# Side-chain replacements in a minibinder against a Bartonella DUF7000 protein

An arginine, set between a proline and a tyrosine in a surface loop, is the most distinctive residue of this site on a DUF7000 family protein from an unclassified Bartonella. Nearby, a helix presents two methionines, a lysine and another arginine. All structures and binding effects described here are computed, and none is measured.

Target: MTDINKIIAAYSEQLKNPQIKAAYQYLIKFMMRLKGLFIRAEGENFTFGNVSPGYMDYSYFPFYNALVKQHGLRFGIVLNHQNMAFELWLMGQNMMIQKKFWRLFKTSPWMQNYSTMPRYSALEVQLLNQPDFNHEKELMENILQNALQYIGEILVFIESNTQT

Starting binder: NYYYMTEAEFKRRRQYLLAKWDPLDAEEDRLKAKKNPDQAAIKRVERKMKTVAKQYDALFARYDSQ

A model of the two together, with the target as the first chain:
Amino acid sequence: MTDINKIIAAYSEQLKNPQIKAAYQYLIKFMMRLKGLFIRAEGENFTFGNVSPGYMDYSYFPFYNALVKQHGLRFGIVLNHQNMAFELWLMGQNMMIQKKFWRLFKTSPWMQNYSTMPRYSALEVQLLNQPDFNHEKELMENILQNALQYIGEILVFIESNTQT
Amino acid sequence: NYYYMTEAEFKRRRQYLLAKWDPLDAEEDRLKAKKNPDQAAIKRVERKMKTVAKQYDALFARYDSQ
């Protein structure tokens, strides 16, 4: 691959701007604090996994209750770095589970704008875009409130549309 | 030699596997919807689907770990 050196040089050039590293470090620590907020609010109802920093694409932490776990599913609070937006994902443990639940959700109100299954999820909803990190407490609380509303709706939908 | 998979190549391979999966999924639905479903035919389709799903999961494992 003769062009890999050009790709690496572009990466190195961007890192001469110290704000790039500082922003990435802040965003990952923000995700850790956001997980802490979710645990304090919902730790009795959900099991939480570790924050995955990603590769400048998606940073997230997974969580599940008994209902989604029995179906091979888990939720994620996702920071989409490209869009600078927070999203709620419902993910399957493999393709079989992901496709099964994509079929269920693709006609739902949440997924009407999706013509094909997302890469990593069976369901995605936007929680918040254009975040104001200068008002971090309000931002985190808004993410939490929007997430809890969608989680409640999604859990009801799953329970009503699946055989257990 | 295809040592490194580009984003574009990953997208093409993913789409190819989805294009193989979708007709099989539809055929499984058709077979299961019959009044007296042919269980042997369903099993044959499900074996093909399982193969595609393994290829799909392997594609992701390769791309995400490189």

The binder has 66 residues, so any higher number belongs to the target. Its helix 1 runs from the loop arginine, R119, past M95 and M96 to K99 and R103. Helix 2 returns across the methionines and N94 to reach Y120. Each step is compared with the parent sequence, the best design up to that point.

## Step 1: E7R, D29N, Y56S

With E7R, D29N and Y56S, predicted affinity is far lower. In helix 1 of the parent sequence, E7 forms a salt bridge with R119 and D29 with R103, while Y56 in helix 2 rests against M95. The replacements reverse one charge, neutralize another and remove a ring. The variant cannot be placed reliably, so its contacts are unknown.

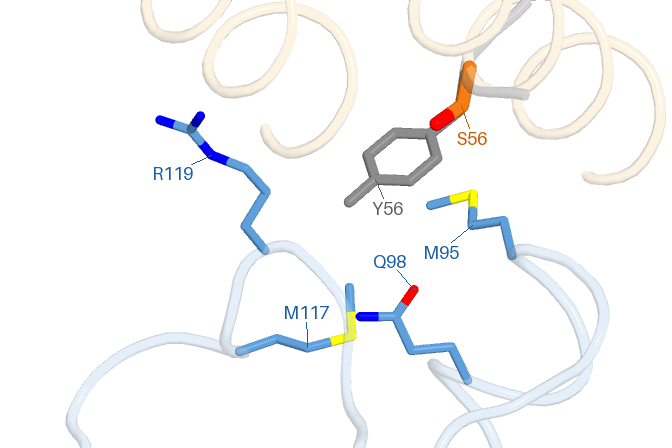
Y56S, overlaid on the earlier pose near M95 and M117, with the old side chain gray, the new one orange and target residues blue. Throughout, dashed lines are the polar contacts of just the one model drawn; the text counts only contacts that most of the models share.

## Step 2: K11P, L18F, A53L

Computed binding goes down sharply with K11P, L18F and A53L, and no dependable complex emerges. In the parent sequence, K11 lies near R119, L18 grazes M95, K99 and M117, and A53 sits against M95 and M96. Proline may distort helix 1, and the two larger side chains may crowd the methionines.

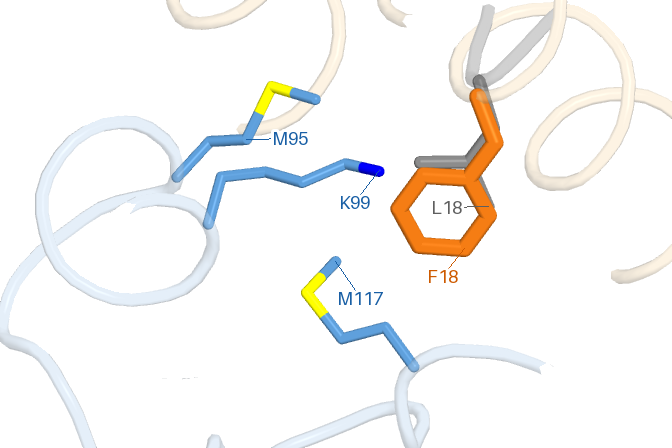
L18F, overlaid on the earlier pose beside target M95, K99 and M117.

## Step 3: E7L

E7L alone is expected to reduce affinity greatly. Leucine suits a helix but cannot keep the salt bridge to R119, and the binder's placement becomes uncertain. That charge pair probably anchors the start of helix 1.

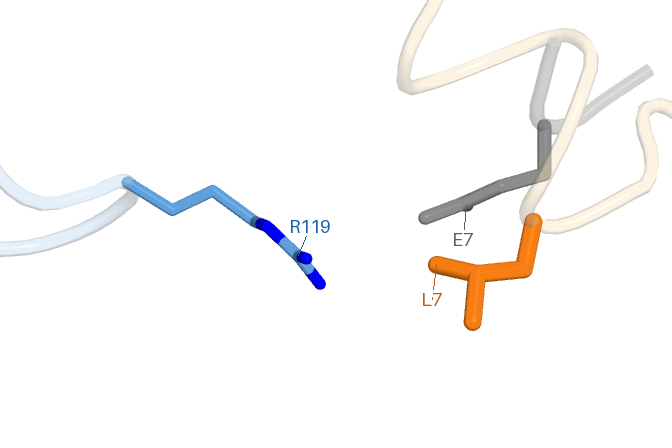
E7L with target R119.

## Step 4: D22V, D25E, F60N

The D22V, D25E, F60N variant is far inferior by the score. In the parent sequence, D22 and D25 of helix 1 pair with K99 and R103, and F60 of helix 2 lies against R119 and Y120. Losing a carboxylate or the ring could explain the result, though there is no trustworthy model of the new interface.

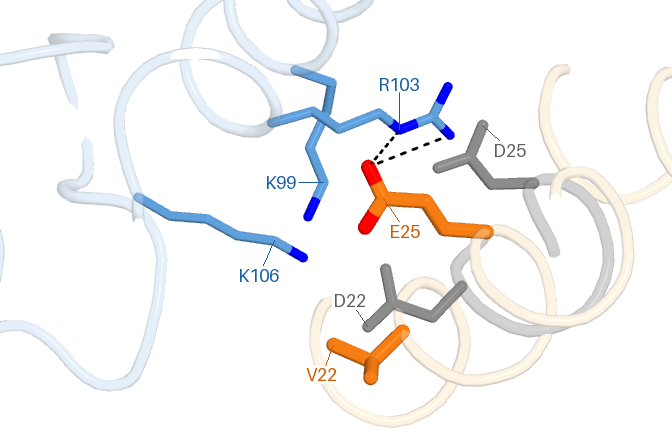
D25E and D22V with target K99, R103 and K106.

## Step 5: W21Y, F60I, D64N

With W21Y, F60I and D64N, predicted affinity is far higher, and all three enter the parent sequence. Midway along helix 1, Y21 keeps the tryptophan's contacts with M95 and K99 but gives up M96. In helix 2, I60 touches Y120 and no longer R119, while N64 preserves the aspartate's hydrogen bond and packing with Y120. The unchanged D57 gains packing against M95.

Smaller side chains may let the helices settle closer, and a neutral amide may be easier to shield from water than a carboxylate. No single replacement can take the credit.

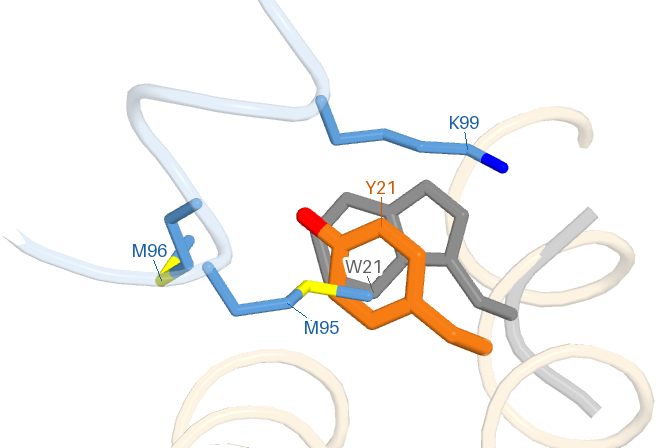
W21Y with target M95, M96 and K99.

## Step 6: D57L

Computed binding goes down steeply with D57L. The aspartate, in helix 2, nestles against N94 and M95 and hydrogen-bonds to the M95 backbone. A leucine side chain cannot make that bond, which may be why the binder finds no convincing position.

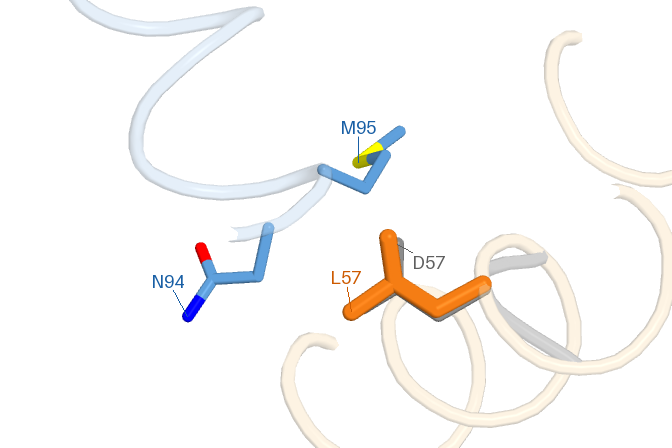
D57L, overlaid on the earlier pose beside target N94 and M95.

## Step 7: R14K, Y56N, I60F

Together, R14K, Y56N and I60F are expected to reduce affinity greatly, and the binding geometry is unresolved. R14 in helix 1 normally hydrogen-bonds to the backbone of M117 and P118 and leans on R119. Lysine keeps the charge but lacks the branched guanidinium group. Meanwhile, N56 takes a ring away from M95, and F60 restores bulk where isoleucine meets Y120.

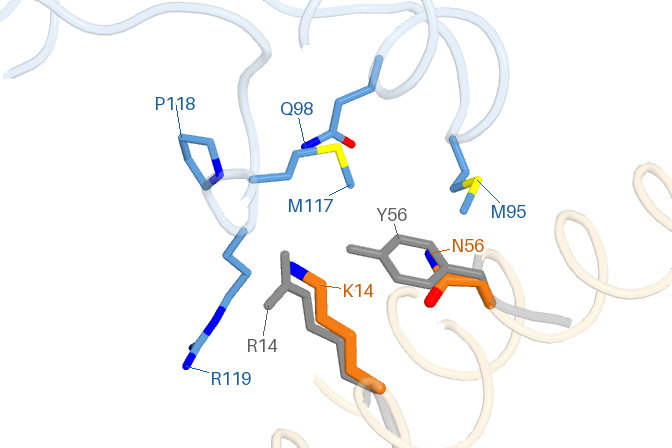
R14K and Y56N, overlaid on the earlier pose near target M95, M117, P118 and R119.

## Step 8: D22E, D25Y, A53L

D22E, D25Y and A53L give a design far inferior by the score, with no reliable placement. The acid facing K99 grows longer, the acid facing R103 disappears, and leucine takes the alanine's place against M95 and M96. Crowding at position 53 would fit step 2 as well, but neither step isolates it.

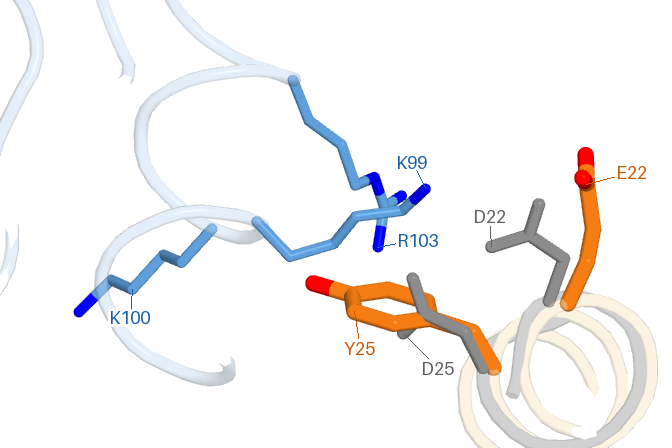
D25Y and D22E, overlaid on the earlier pose near target K99 and R103.

## Step 9: R14M

Predicted affinity is much lower with R14M, and the complex is poorly defined. Methionine offers a long chain that could lie along R119, but it has no donor for the backbone of M117 and P118. The arginine's polar tip therefore seems to be what matters.

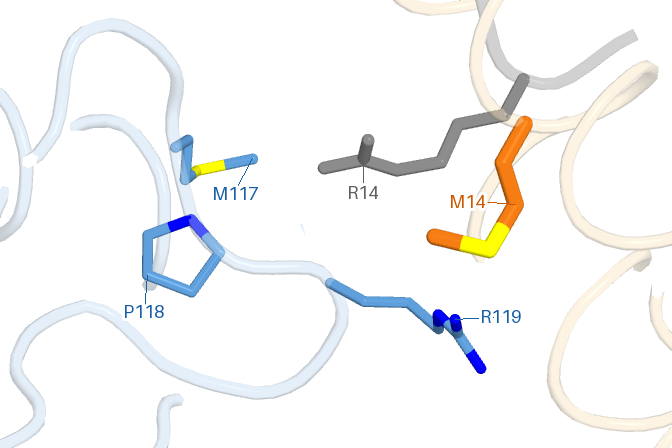
R14M with target M117, P118 and R119.

## Step 10: F10L

F10L is expected to enhance affinity, and it is carried forward. Leucine lies against R119 from helix 1, as phenylalanine does, so the contact needs no aromatic ring. The binder's K11 also no longer holds its positive charge close to R119, and reduced repulsion may contribute to the gain.

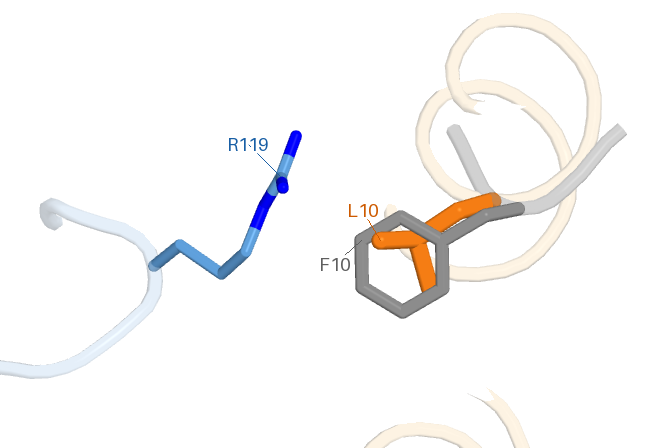
F10L with target R119.

## Step 11: E7I, Y56F, D57S

With E7I, Y56F and D57S, computed binding goes down a long way and the pose is doubtful. Isoleucine forfeits the salt bridge to R119, which step 3 suggests is enough to explain the drop. Removing the hydroxyl from Y56 and shortening D57, both beside M95, may add to it.

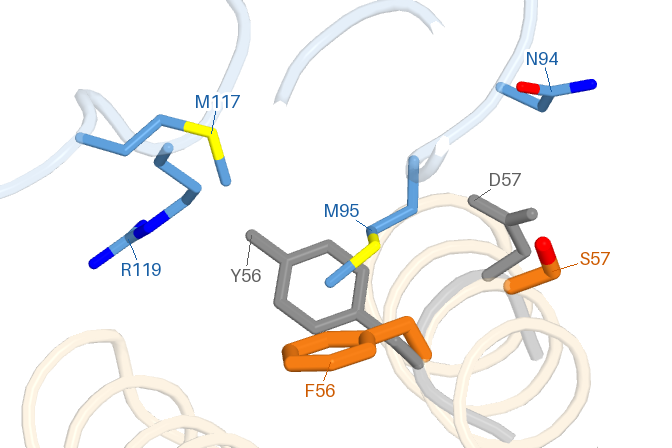
D57S and Y56F, overlaid on the earlier pose near target N94 and M95.

## Step 12: N1T

N1T leaves predicted affinity about the same and is not kept. Neither residue makes a lasting target contact from the binder's N-terminal loop. Binder Y4 picks up a contact with target I7, without evident benefit.

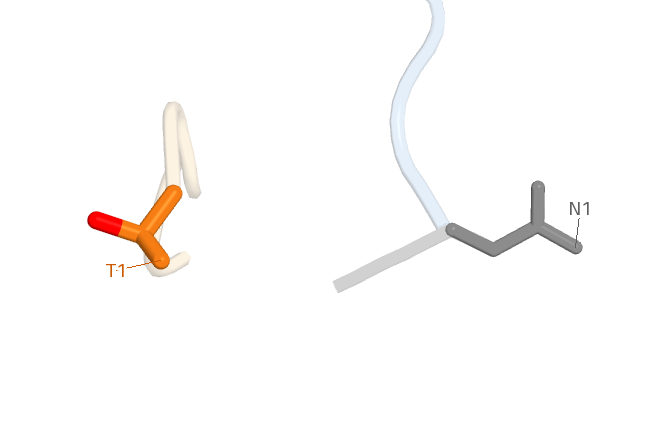
N1T, with the old binder overlaid on the new pose and no target residue near enough to draw.

## Step 13: K11E, A53Y, D57W

The combination of K11E, A53Y and D57W is far inferior by the score and yields no credible complex. K11 only brushes R119, and an acid there looks chemically reasonable. The likelier trouble is in helix 2, where two large rings replace compact residues facing N94, M95 and M96, and the carboxylate that bonds to the M95 backbone is removed.

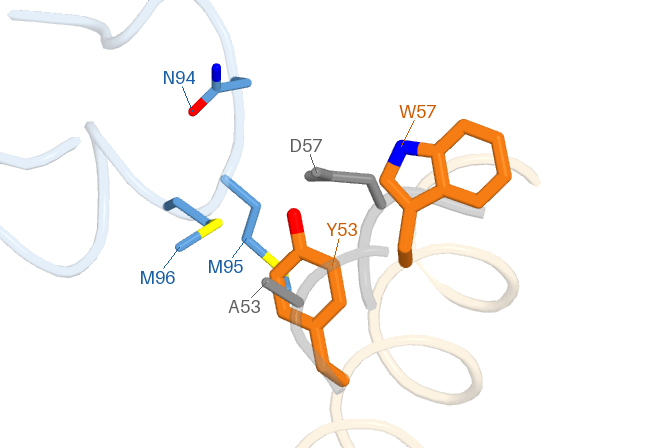
A53Y and D57W with target N94, M95 and M96.

## Step 14: R14E, D22L, D57T

Predicted affinity is far lower for R14E, D22L and D57T. These alter three polar contacts of the parent sequence: R14 with the M117 and P118 backbone, D22 with K99, and D57 with the M95 backbone. The new arrangement is uncertain, but step 9 suggests that losing R14 could suffice.

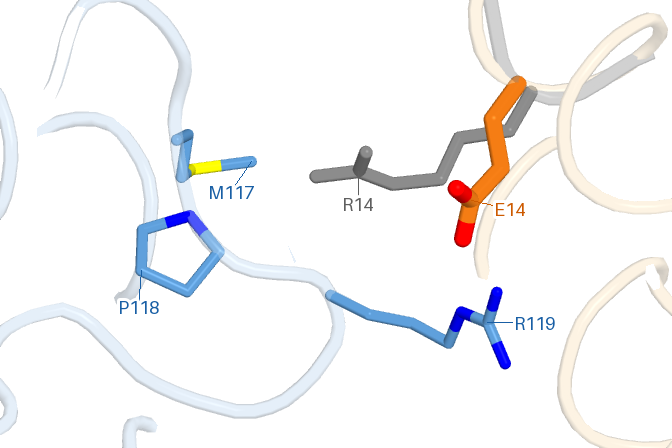
R14E, overlaid on the earlier pose beside target M117, P118 and R119.

## Step 15: Y2G, K11E, E28R

Computed binding goes up with Y2G, K11E and E28R, and all three join the parent sequence. Where lysine hardly reaches R119, E11 lies against it and forms a salt bridge. E7 gains packing there too, although the binder's R14 now brings a positive charge close to R119.

Position 2, in the N-terminal loop, has no stable target contact before or after. E28 in helix 1 has none either, and R28 approaches the like-charged R103. The new salt bridge is thus the most plausible source of the gain, though it is not tested alone. If so, the helix 2 replacements mask its benefit in step 13.

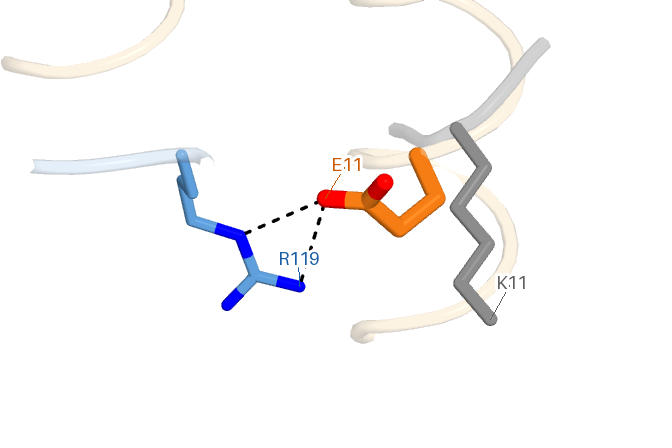
K11E with target R119.

## Step 16: E7Q, E11Y, R14L

E7Q, E11Y and R14L are expected to reduce affinity severely. They remove both acids that pair with R119, along with the arginine that bonds to the M117 backbone. The binder has no well-defined position, presumably because so little remains to hold the target loop.

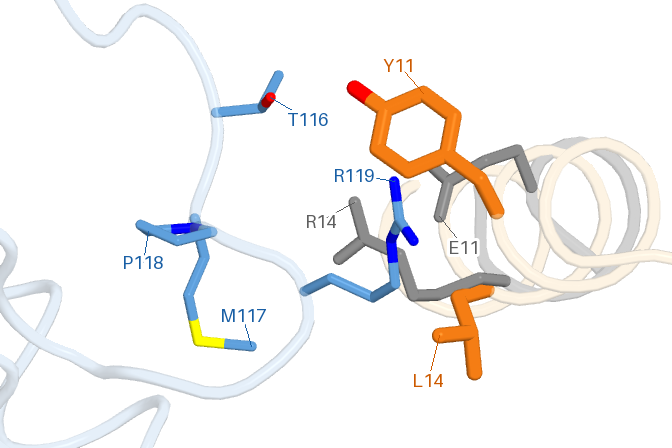
R14L and E11Y with target T116, M117, P118 and R119.

## Step 17: T6E, D22E, Y56F

With T6E, D22E and Y56F, predicted affinity is much lower. E22 still pairs with K99, and F56 still rests on M95. In the binder's loop, E6 skims the target's M1 and T2, whereas T6 has no regular partner. These contacts do not explain so large a loss.

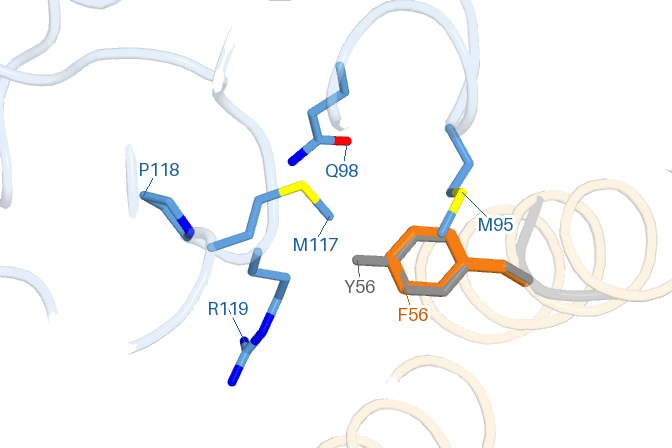
Y56F with target M95, Q98, M117 and R119.

## Step 18: E11D, D25N, D57V

Computed binding goes down heavily with E11D, D25N and D57V, leaving no interpretable interface. One acid facing R119 is shortened, and one facing R103 is neutralized. Valine, like leucine in step 6, has no side-chain group to bond with the M95 backbone.

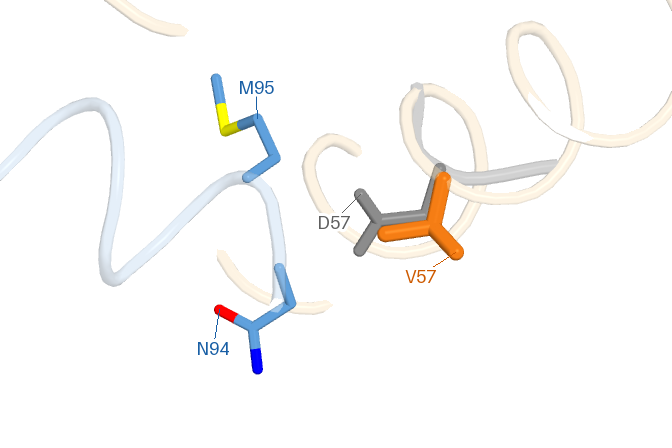
D57V, overlaid on the earlier pose beside target N94 and M95.

## Step 19: D57E

D57E is about level with the parent sequence by the score, so aspartate stays. Glutamate retains the contacts with N94 and M95, including the backbone hydrogen bond, although E7 and E11 lose packing on R119 and N64 loses it on Y120. Set beside D57L, this suggests that the carboxylate matters more than its exact reach.

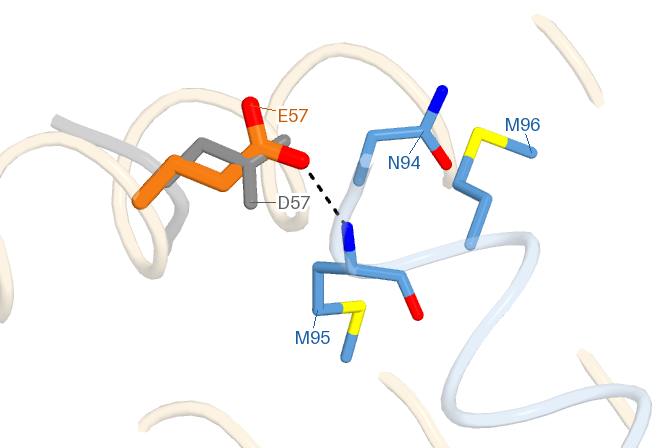
D57E with target N94, M95 and M96.

## The final design and what the target wants

The best design carries Y2G, F10L, K11E, W21Y, E28R, F60I and D64N. Its predicted affinity is far higher than that of the starting binder, and its interface is modelled with confidence.

Final binder: NGYYMTEAELERRRQYLLAKYDPLDAERDRLKAKKNPDQAAIKRVERKMKTVAKQYDALIARYNSQ

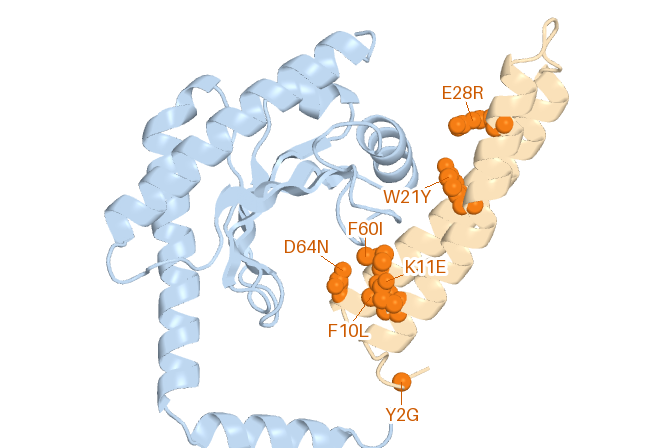
The whole final complex, with the target pale blue, the binder pale orange and side chains that differ from the start as orange spheres.

Around R119, the predictions favor glutamates at binder positions 7 and 11, leucine at 10, and arginine at 14 to bond with the loop backbone. At N94 and M95 they favor a carboxylate at 57, either aspartate or glutamate. The evidence is firmest for positions 7, 10, 14 and 57, where single replacements isolate the effect.

The remaining preferences rest on combined replacements and modelled contacts. Y21, A53 and Y56 surround M95, while K50 and A53 meet M96. Aspartates at 22, 25 and 29 complement K99 and R103, and I60 and N64 give Y120 a hydrophobic neighbor and a neutral hydrogen-bond partner.

The predictions argue against hydrophobic residues at 7, 14 or 57 and, more tentatively, against bulk at 53, proline in helix 1 and loss of the acids facing K99 and R103. Overall, they favor a binder that matches the site's positive charges, bonds to its exposed backbone and covers its methionines without crowding them.